Mutating a nanobody against a glyoxalase family protein

The target was glyoxalase/bleomycin resistance protein/dioxygenase.

Target sequence: MAGIVFFQTVALDRMVDFYTERLDASVWLEQTGCTILRHENLLLGFCGGDTPETEGMITLFYDDRSGVDEMYDRLEDRAHGSPAVNEEYDIYQFFADDPEGRTLEFQTFLHPIDPY

Starting nanobody binder, numbered sequentially along the chain: EVQLVESGGGVVQPGGSLRLSCAASGFISSKDFMYWYRQAAGIERELIASIFGEDDAIYVDSVKGRFTISRDNSENTMYLQMNSLRAEDTGLYYCAKKEIDEGYPNNRGGKQYLVWGQGTLVTVSS

Backbone model:
């Protein structure tokens, strides 16, 4: 069993291109007016509409700092700043924006986490 | 923190053109998102266009092909060129800028919000 998170977009093709080319997501399922992308265990759907839904935050996390650094190198033109430690949450993170200004977080946990 | 002031609104006939300006009181980065919204009487504000950097623009369908968003980062100014205006384009036009409060605790290192201008009125009437 899994879940899908959907967002409305005014630029469906640009969203699909961005997530597949920059974040290495793949197209999981195409529907009339919608595309559902997959990155590992995350299913992320975009549907065309009159206004974009850009609130909230999409977080991807990686095994270690080098995974975060690699994503930063790929997304530097869109990143809010370079990766840094957030001591309150004990994570190593940076933020970037997708083409519609939707916030993305890329991080790794610096503390033990349970299997998922 | 940044202040935004719109100008360039006015009365225009259907089919006419207007160019709106949004002057920012502070630095505008090439990595900033800026937006134009509009509000007709009795309706909530609606997004009409966004721009990232100087030329990466996205438009809602109702204005696509008629409006052009642009910005000149050297002058901290964003523009909206409105062509082929229609009566339904009448409204109060606002510029907005996405801001990030990177020092906000418990928001994983950042809280995002929009800073708004005061608006400029566009009236399309015969």
């Amino acid at each position: 069993m899994a879940g899908i998170v959907f967002f409305q977009t005014v630029a469906l093709d640009r969203m699909v291109d961005f997530y597949t080319e920059r974040l290495d997501a793949s197209v999981w399922l195409e529907q009339t007016g919608c595309t559902i992308l997959r990155h590992e265990n995350l299913l992320l759907g975009f549907c065309g509409g009159d206004t974009p839904e850009t609130e909230g935050m999409i977080t991807l996390f990686y095994d270690d700092r080098s995974g975060v650094d690699e994503m930063y190198d790929r997304l530097e033109d869109r990143a809010h700043g370079s990766p840094a430690v957030n001591e309150e949450y004990d994570i190593y993170q940076f933020f970037a924006d997708d083409p519609e200004g939707r916030t993305l977080e890329f991080q790794t946990f610096l503390h033990p986490i349970d299997p998922y | 923190e940044v202040q935004l002031v719109e100008s360039g609104g006015g009365v225009v006939q259907p089919g006419g053109s207007l160019r709106l300006s949004c002057a920012a009181s502070g630095f505008i980065s090439s990595k900033d998102f800026m937006y134009w919204y509009r509000q007709a009487a009795g309706i909530e504000r609606e997004l009409i266009a966004s721009i990232f950097g100087e030329d990466d623009a996205i438009y809602v369908d109702s204005v696509k092909g008629r409006f052009t968003i642009s910005r000149d980062n050297s002058e901290n100014t964003m523009y909206l060129q409105m062509n082929s205006l229609r009566a339904e384009d009448t409204g109060l036009y606002y510029c907005a800028k996405k801001e990030i409060d990177e020092g906000y605790p418990n928001n994983r290192g950042g809280k995002q919000y929009l800073v708004w201008g005061q608006g400029t009125l566009v009236t399309v009437s015969s």

All structures were predicted, and each effect was computed by comparing them rather than measured.

The first step changed D to Y at binder position 56, in CDR2, where aspartate formed salt bridges with target R14 and R78. The mutation was predicted to weaken binding greatly. The binder could no longer be placed reliably, probably because a neutral ring could not replace the charge pairing.

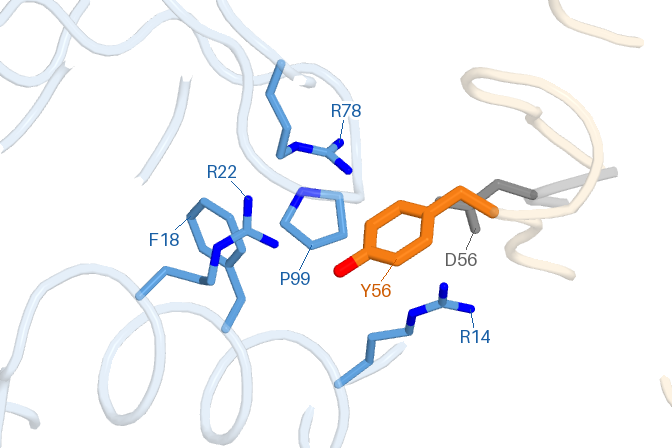
D (gray) to Y (orange) at position 56, with target residues in blue, including R14 and R78. Dashes in these pictures mark polar contacts in a single prediction; the text counts only contacts that most of the models share.

The next step, again from the starting design, changed N to P at position 106, in CDR3, whose backbone hydrogen bonded to target Y89. Checked in silico, it looked about equal. Proline made no lasting contact, but binder P105 now lay against target F95, perhaps compensating.

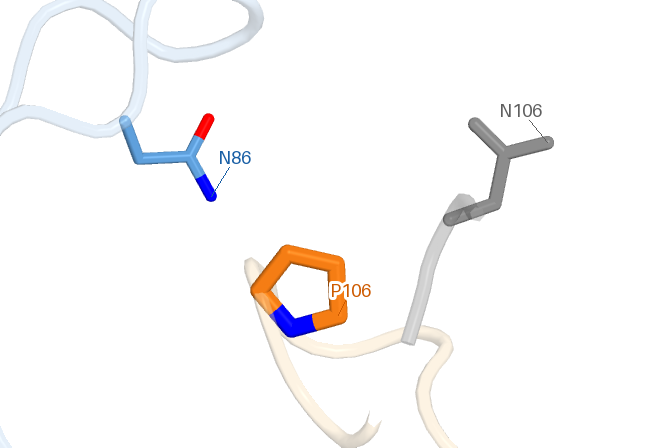
N to P at position 106 near target N86, with the old binder overlaid on the new pose.

F to E at position 52 replaced a CDR2 ring resting against target R78. Predicted affinity was compromised. Glutamate formed a salt bridge with that arginine while binder D56 lost its own, suggesting that the two acids competed for one partner.

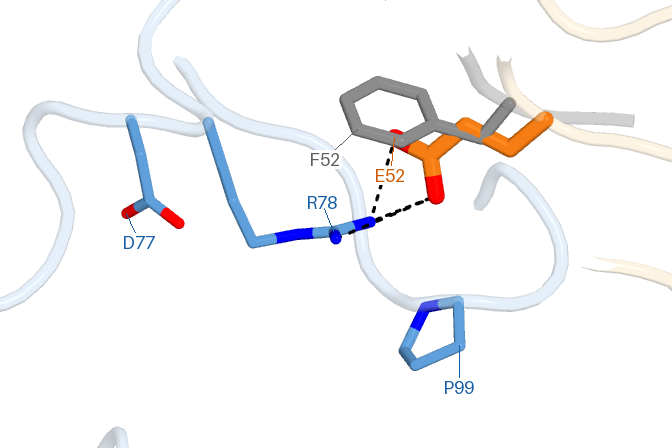
F to E at position 52, with target D77, R78 and P99.

I to L at position 58 reshaped a CDR2 side chain touching target A11, P99 and E100. It had essentially no effect on modelled binding. Leucine kept all but the proline contact, which was apparently dispensable here.

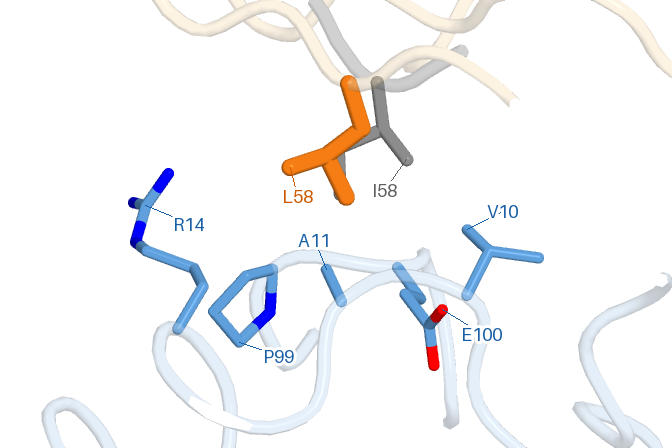
I to L at position 58, with target A11, P99 and E100.

Q to R at position 112 replaced a CDR3 glutamine that touched and hydrogen bonded to target T103. In silico, this looked like an upgrade, and it became the best design so far. Arginine kept both contacts, and binder R108 reached target F95. Positive charge may have suited this acidic surface.

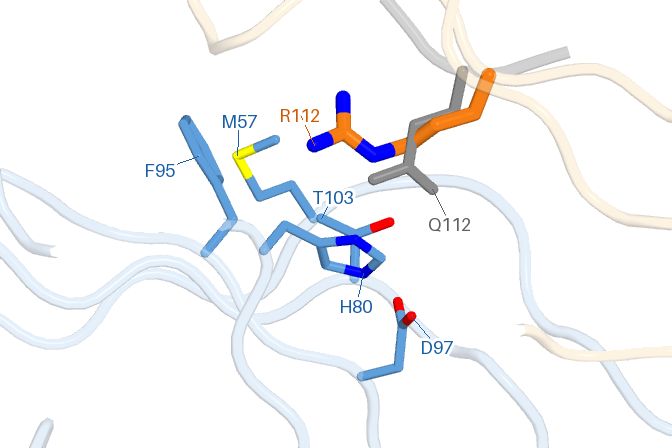
Q to R at position 112, with target F95, D97 and T103.

With R112 carried forward, N to V at position 107 altered a CDR3 residue that only grazed target N86 and Y89. Predicted affinity was essentially unaltered, and asparagine stayed. Valine settled against target Y89 and the binder's A57 backbone bonded to target R14, but binder R108 left target F95, possibly cancelling the gains.

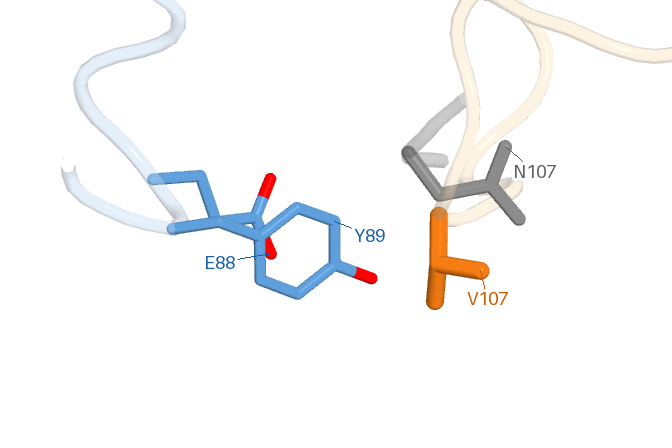
N to V at position 107, with target E88 and Y89.

P to Y at position 105 replaced a CDR3 proline with no consistent target contact. The mutation improved predicted binding and was kept. Tyrosine hydrogen bonded to target H80 and lay against both H80 and F95, which lost their contacts with binder I100 and R108. Binder Y104 gained a hydrogen bond to target T103, and binder R112 bonded to the target backbone at T54 and G101. The ring probably helped seat the whole loop.

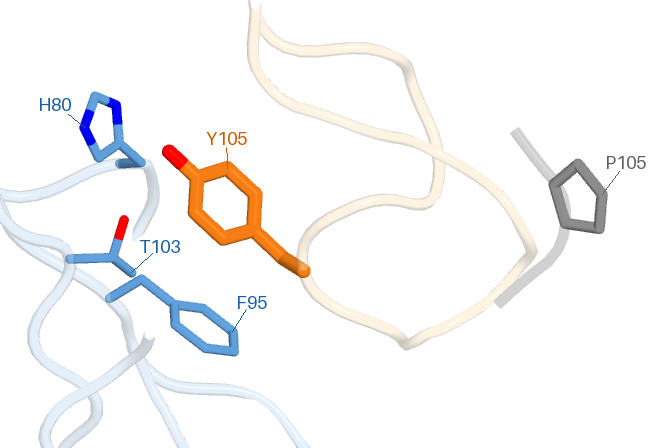
P to Y at position 105 near target H80, F95 and T103, with the old binder overlaid on the new pose.

Y to P at position 104 removed the neighbouring ring, which touched target M57 and T103 and hydrogen bonded to the latter. Computationally, it looked like a downgrade from the best design so far. Proline held no stable contact, and binder Y105 lost target H80 and F95, suggesting that one tyrosine had positioned the other.

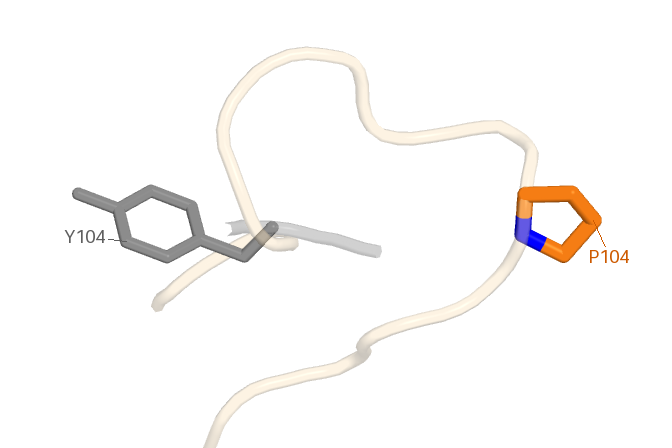
Y to P at position 104, with the old binder overlaid on the new pose.

N to R at position 106 lengthened a residue that by now only brushed target N86, E88 and Y89. Expected affinity was about the same, so the mutation was dropped. Its backbone bonded to target N86 and binder R108 met target Y89, but the added charge seemed to find no partner.

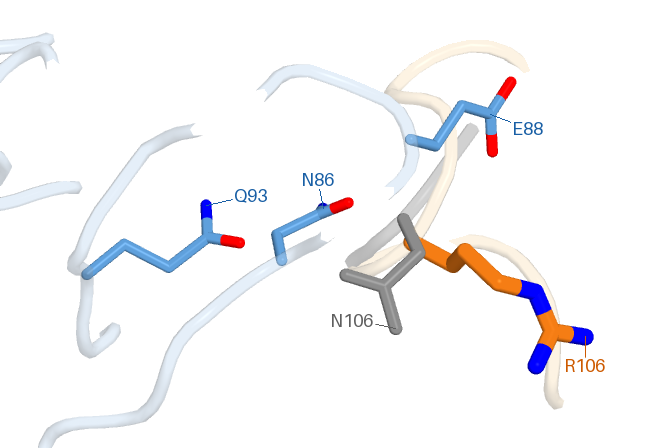
N to R at position 106, with target N86, E88 and Q93.

F to L at position 33 replaced a CDR1 ring nestled against target D97, P99, E100 and G101. This was predicted to weaken binding severely. Leucine only skimmed the last three, so hydrophobicity was apparently insufficient without the broad, flat ring.

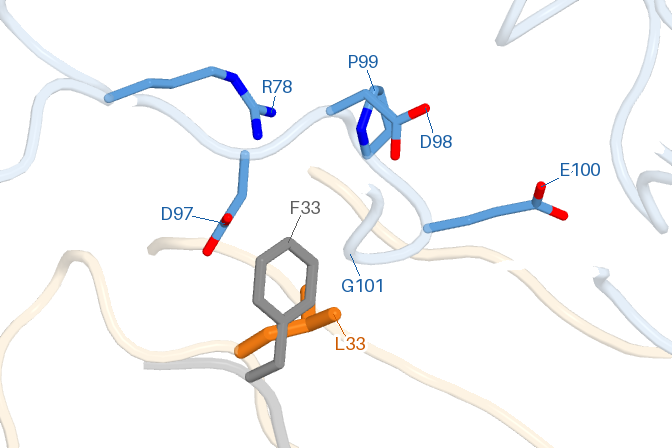
F to L at position 33, with target D97 through G101.

K to R at position 98 exchanged a CDR3 lysine that formed a salt bridge with target D97 and bonded to the target's G101 backbone. Checked in silico, it looked stronger, and it joined R112 and Y105 in the best design so far. Arginine kept both interactions, so the benefit may have arisen nearby: binder Y105 reached target T103, binder R108 formed a salt bridge with target E88, and binder R112 added a hydrogen bond to target T54.

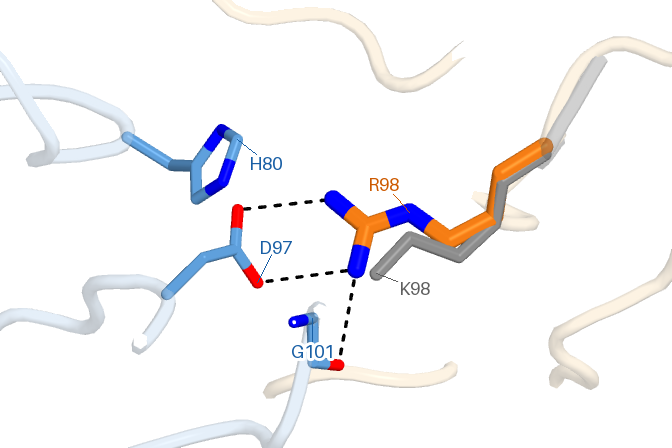
K to R at position 98, with target H80, D97 and G101.

F to S at position 33 put a small polar group in place of the ring covering target D97 and P99 through G101. Predicted affinity was badly compromised. Serine made no persistent contact, probably being too short to reach.

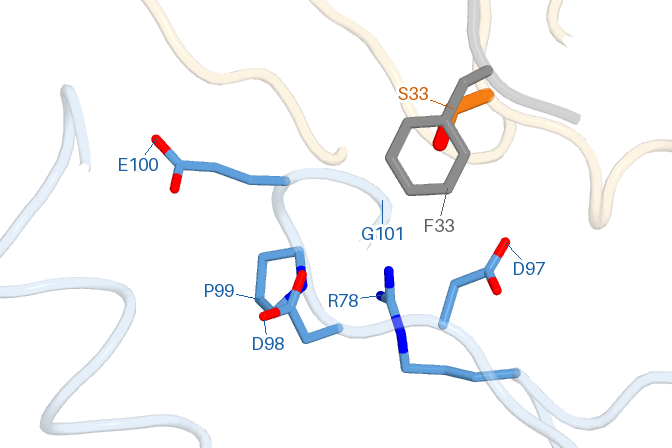
F to S at position 33, with target D97 through G101.

F to H at position 33 offered the same target patch a different ring. It weakened modelled binding, though less drastically. Histidine hydrogen bonded to target D97 and touched D97 and G101, but lost P99 and E100, while binder R108 parted from target E88. The smaller ring seemed only a partial substitute.

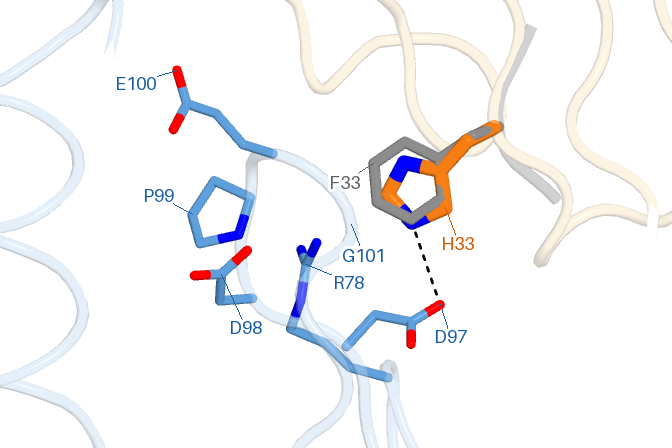
F to H at position 33, with target D97 through G101.

R to D at position 112 reversed the charge of a residue hydrogen bonding to target T54, G101 and T103. In silico, this looked like a downgrade. Aspartate held no lasting contact, and other CDR3 contacts shifted. Both its shortness and its negative charge may have counted against it.

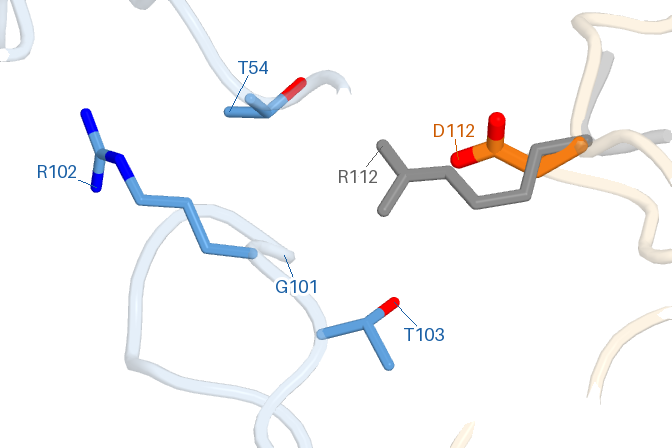
R to D at position 112, with target T54, G101 and T103.

R to N at position 112 presented those same three partners with a neutral amide. Computed affinity fell. Asparagine merely grazed target T103, suggesting that avoiding negative charge was not enough and that reach mattered too.

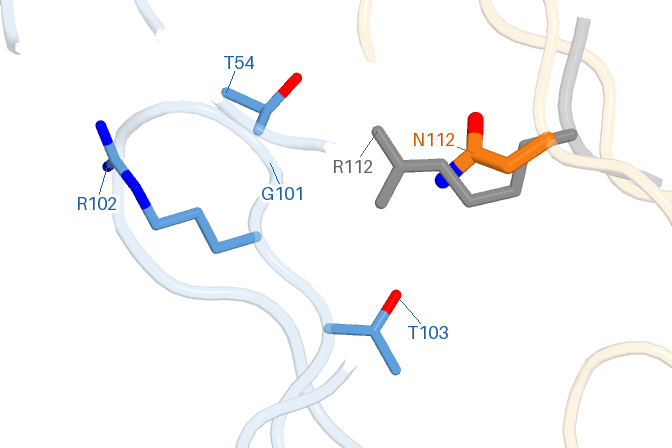
R to N at position 112, with target T54, G101 and T103.

Y to V at position 105 replaced the ring contacting target H80, F95 and T103. The mutation was predicted to weaken binding. Valine only brushed target E88, and neighbouring contacts rearranged. Like proline before it, it presumably lacked tyrosine's span and hydrogen bonding hydroxyl.

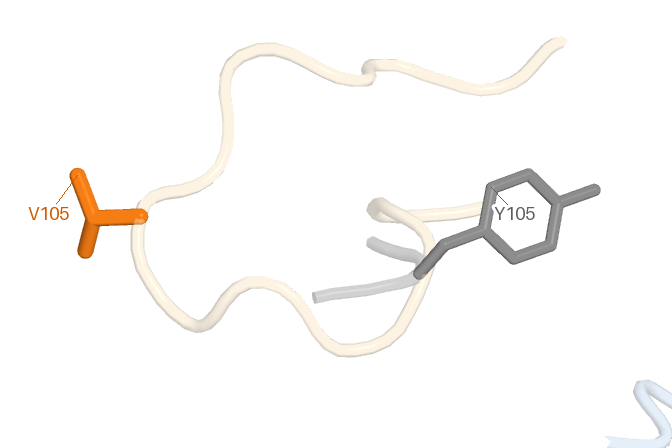
Y to V at position 105, with the old binder overlaid on the new pose.

D to Y at position 56 was repeated on the best design so far, where aspartate still paired with target R14 and R78. Computationally, it looked like a large downgrade. Tyrosine now lay against both arginines and target P99, but packing apparently could not replace two salt bridges.

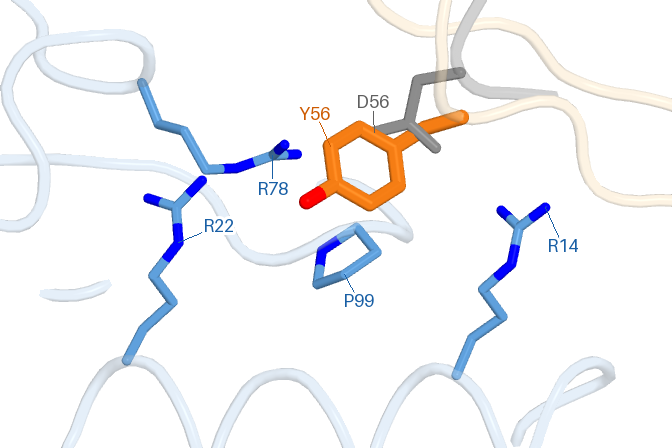
D to Y at position 56, with target R14, R78 and P99.

N to R at position 106 was also repeated, with asparagine now hydrogen bonding to target N86. Predicted affinity was essentially unaltered, and asparagine stayed. Arginine bonded to the same residue through its backbone. A few contacts elsewhere disappeared, including the salt bridge to target E88, and the contacts did not explain why this cost so little.

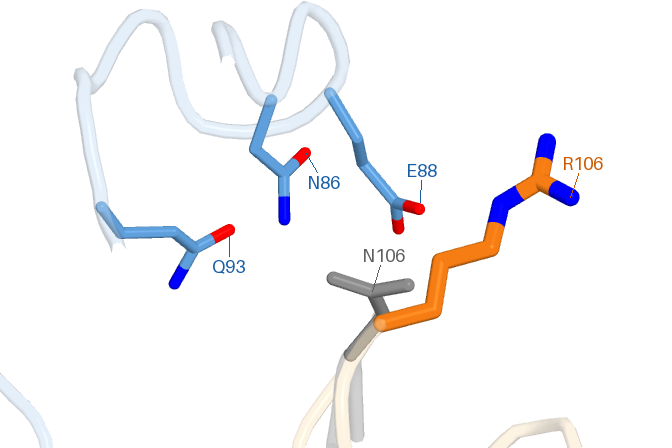
N to R at position 106, with target N86, E88 and Q93.

The best design overall combined Q to R at position 112, P to Y at position 105 and K to R at position 98. Its interface was modelled confidently, and its predicted binding was far better than that of the start.

Final sequence: EVQLVESGGGVVQPGGSLRLSCAASGFISSKDFMYWYRQAAGIERELIASIFGEDDAIYVDSVKGRFTISRDNSENTMYLQMNSLRAEDTGLYYCAKREIDEGYYNNRGGKRYLVWGQGTLVTVSS

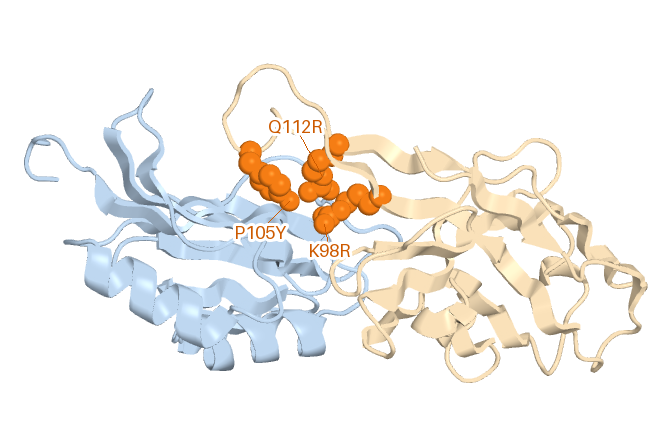
The final complex, with the target pale blue, the binder pale orange and binder R98, Y105 and R112 as orange spheres.

Against this target, the predictions favored a binder anchored by an acid at position 56, paired with target R14 and R78, and by phenylalanine at 33, covering target D97 and P99 through G101. They also favored phenylalanine at 52 against target R78, tyrosines at 104 and 105 for the target's H80, F95 and T103 surface, and long, basic arginines at 98 and 112 for target D97, T54, G101 and T103. Binder positions 58, 106 and 107 tolerated the mutations tried. Predicted binding suffered most from tyrosine at 56 or a smaller, nonaromatic residue at 33, and also from histidine at 33, glutamate at 52, loss of either ring at 104 and 105, or a short side chain at 112.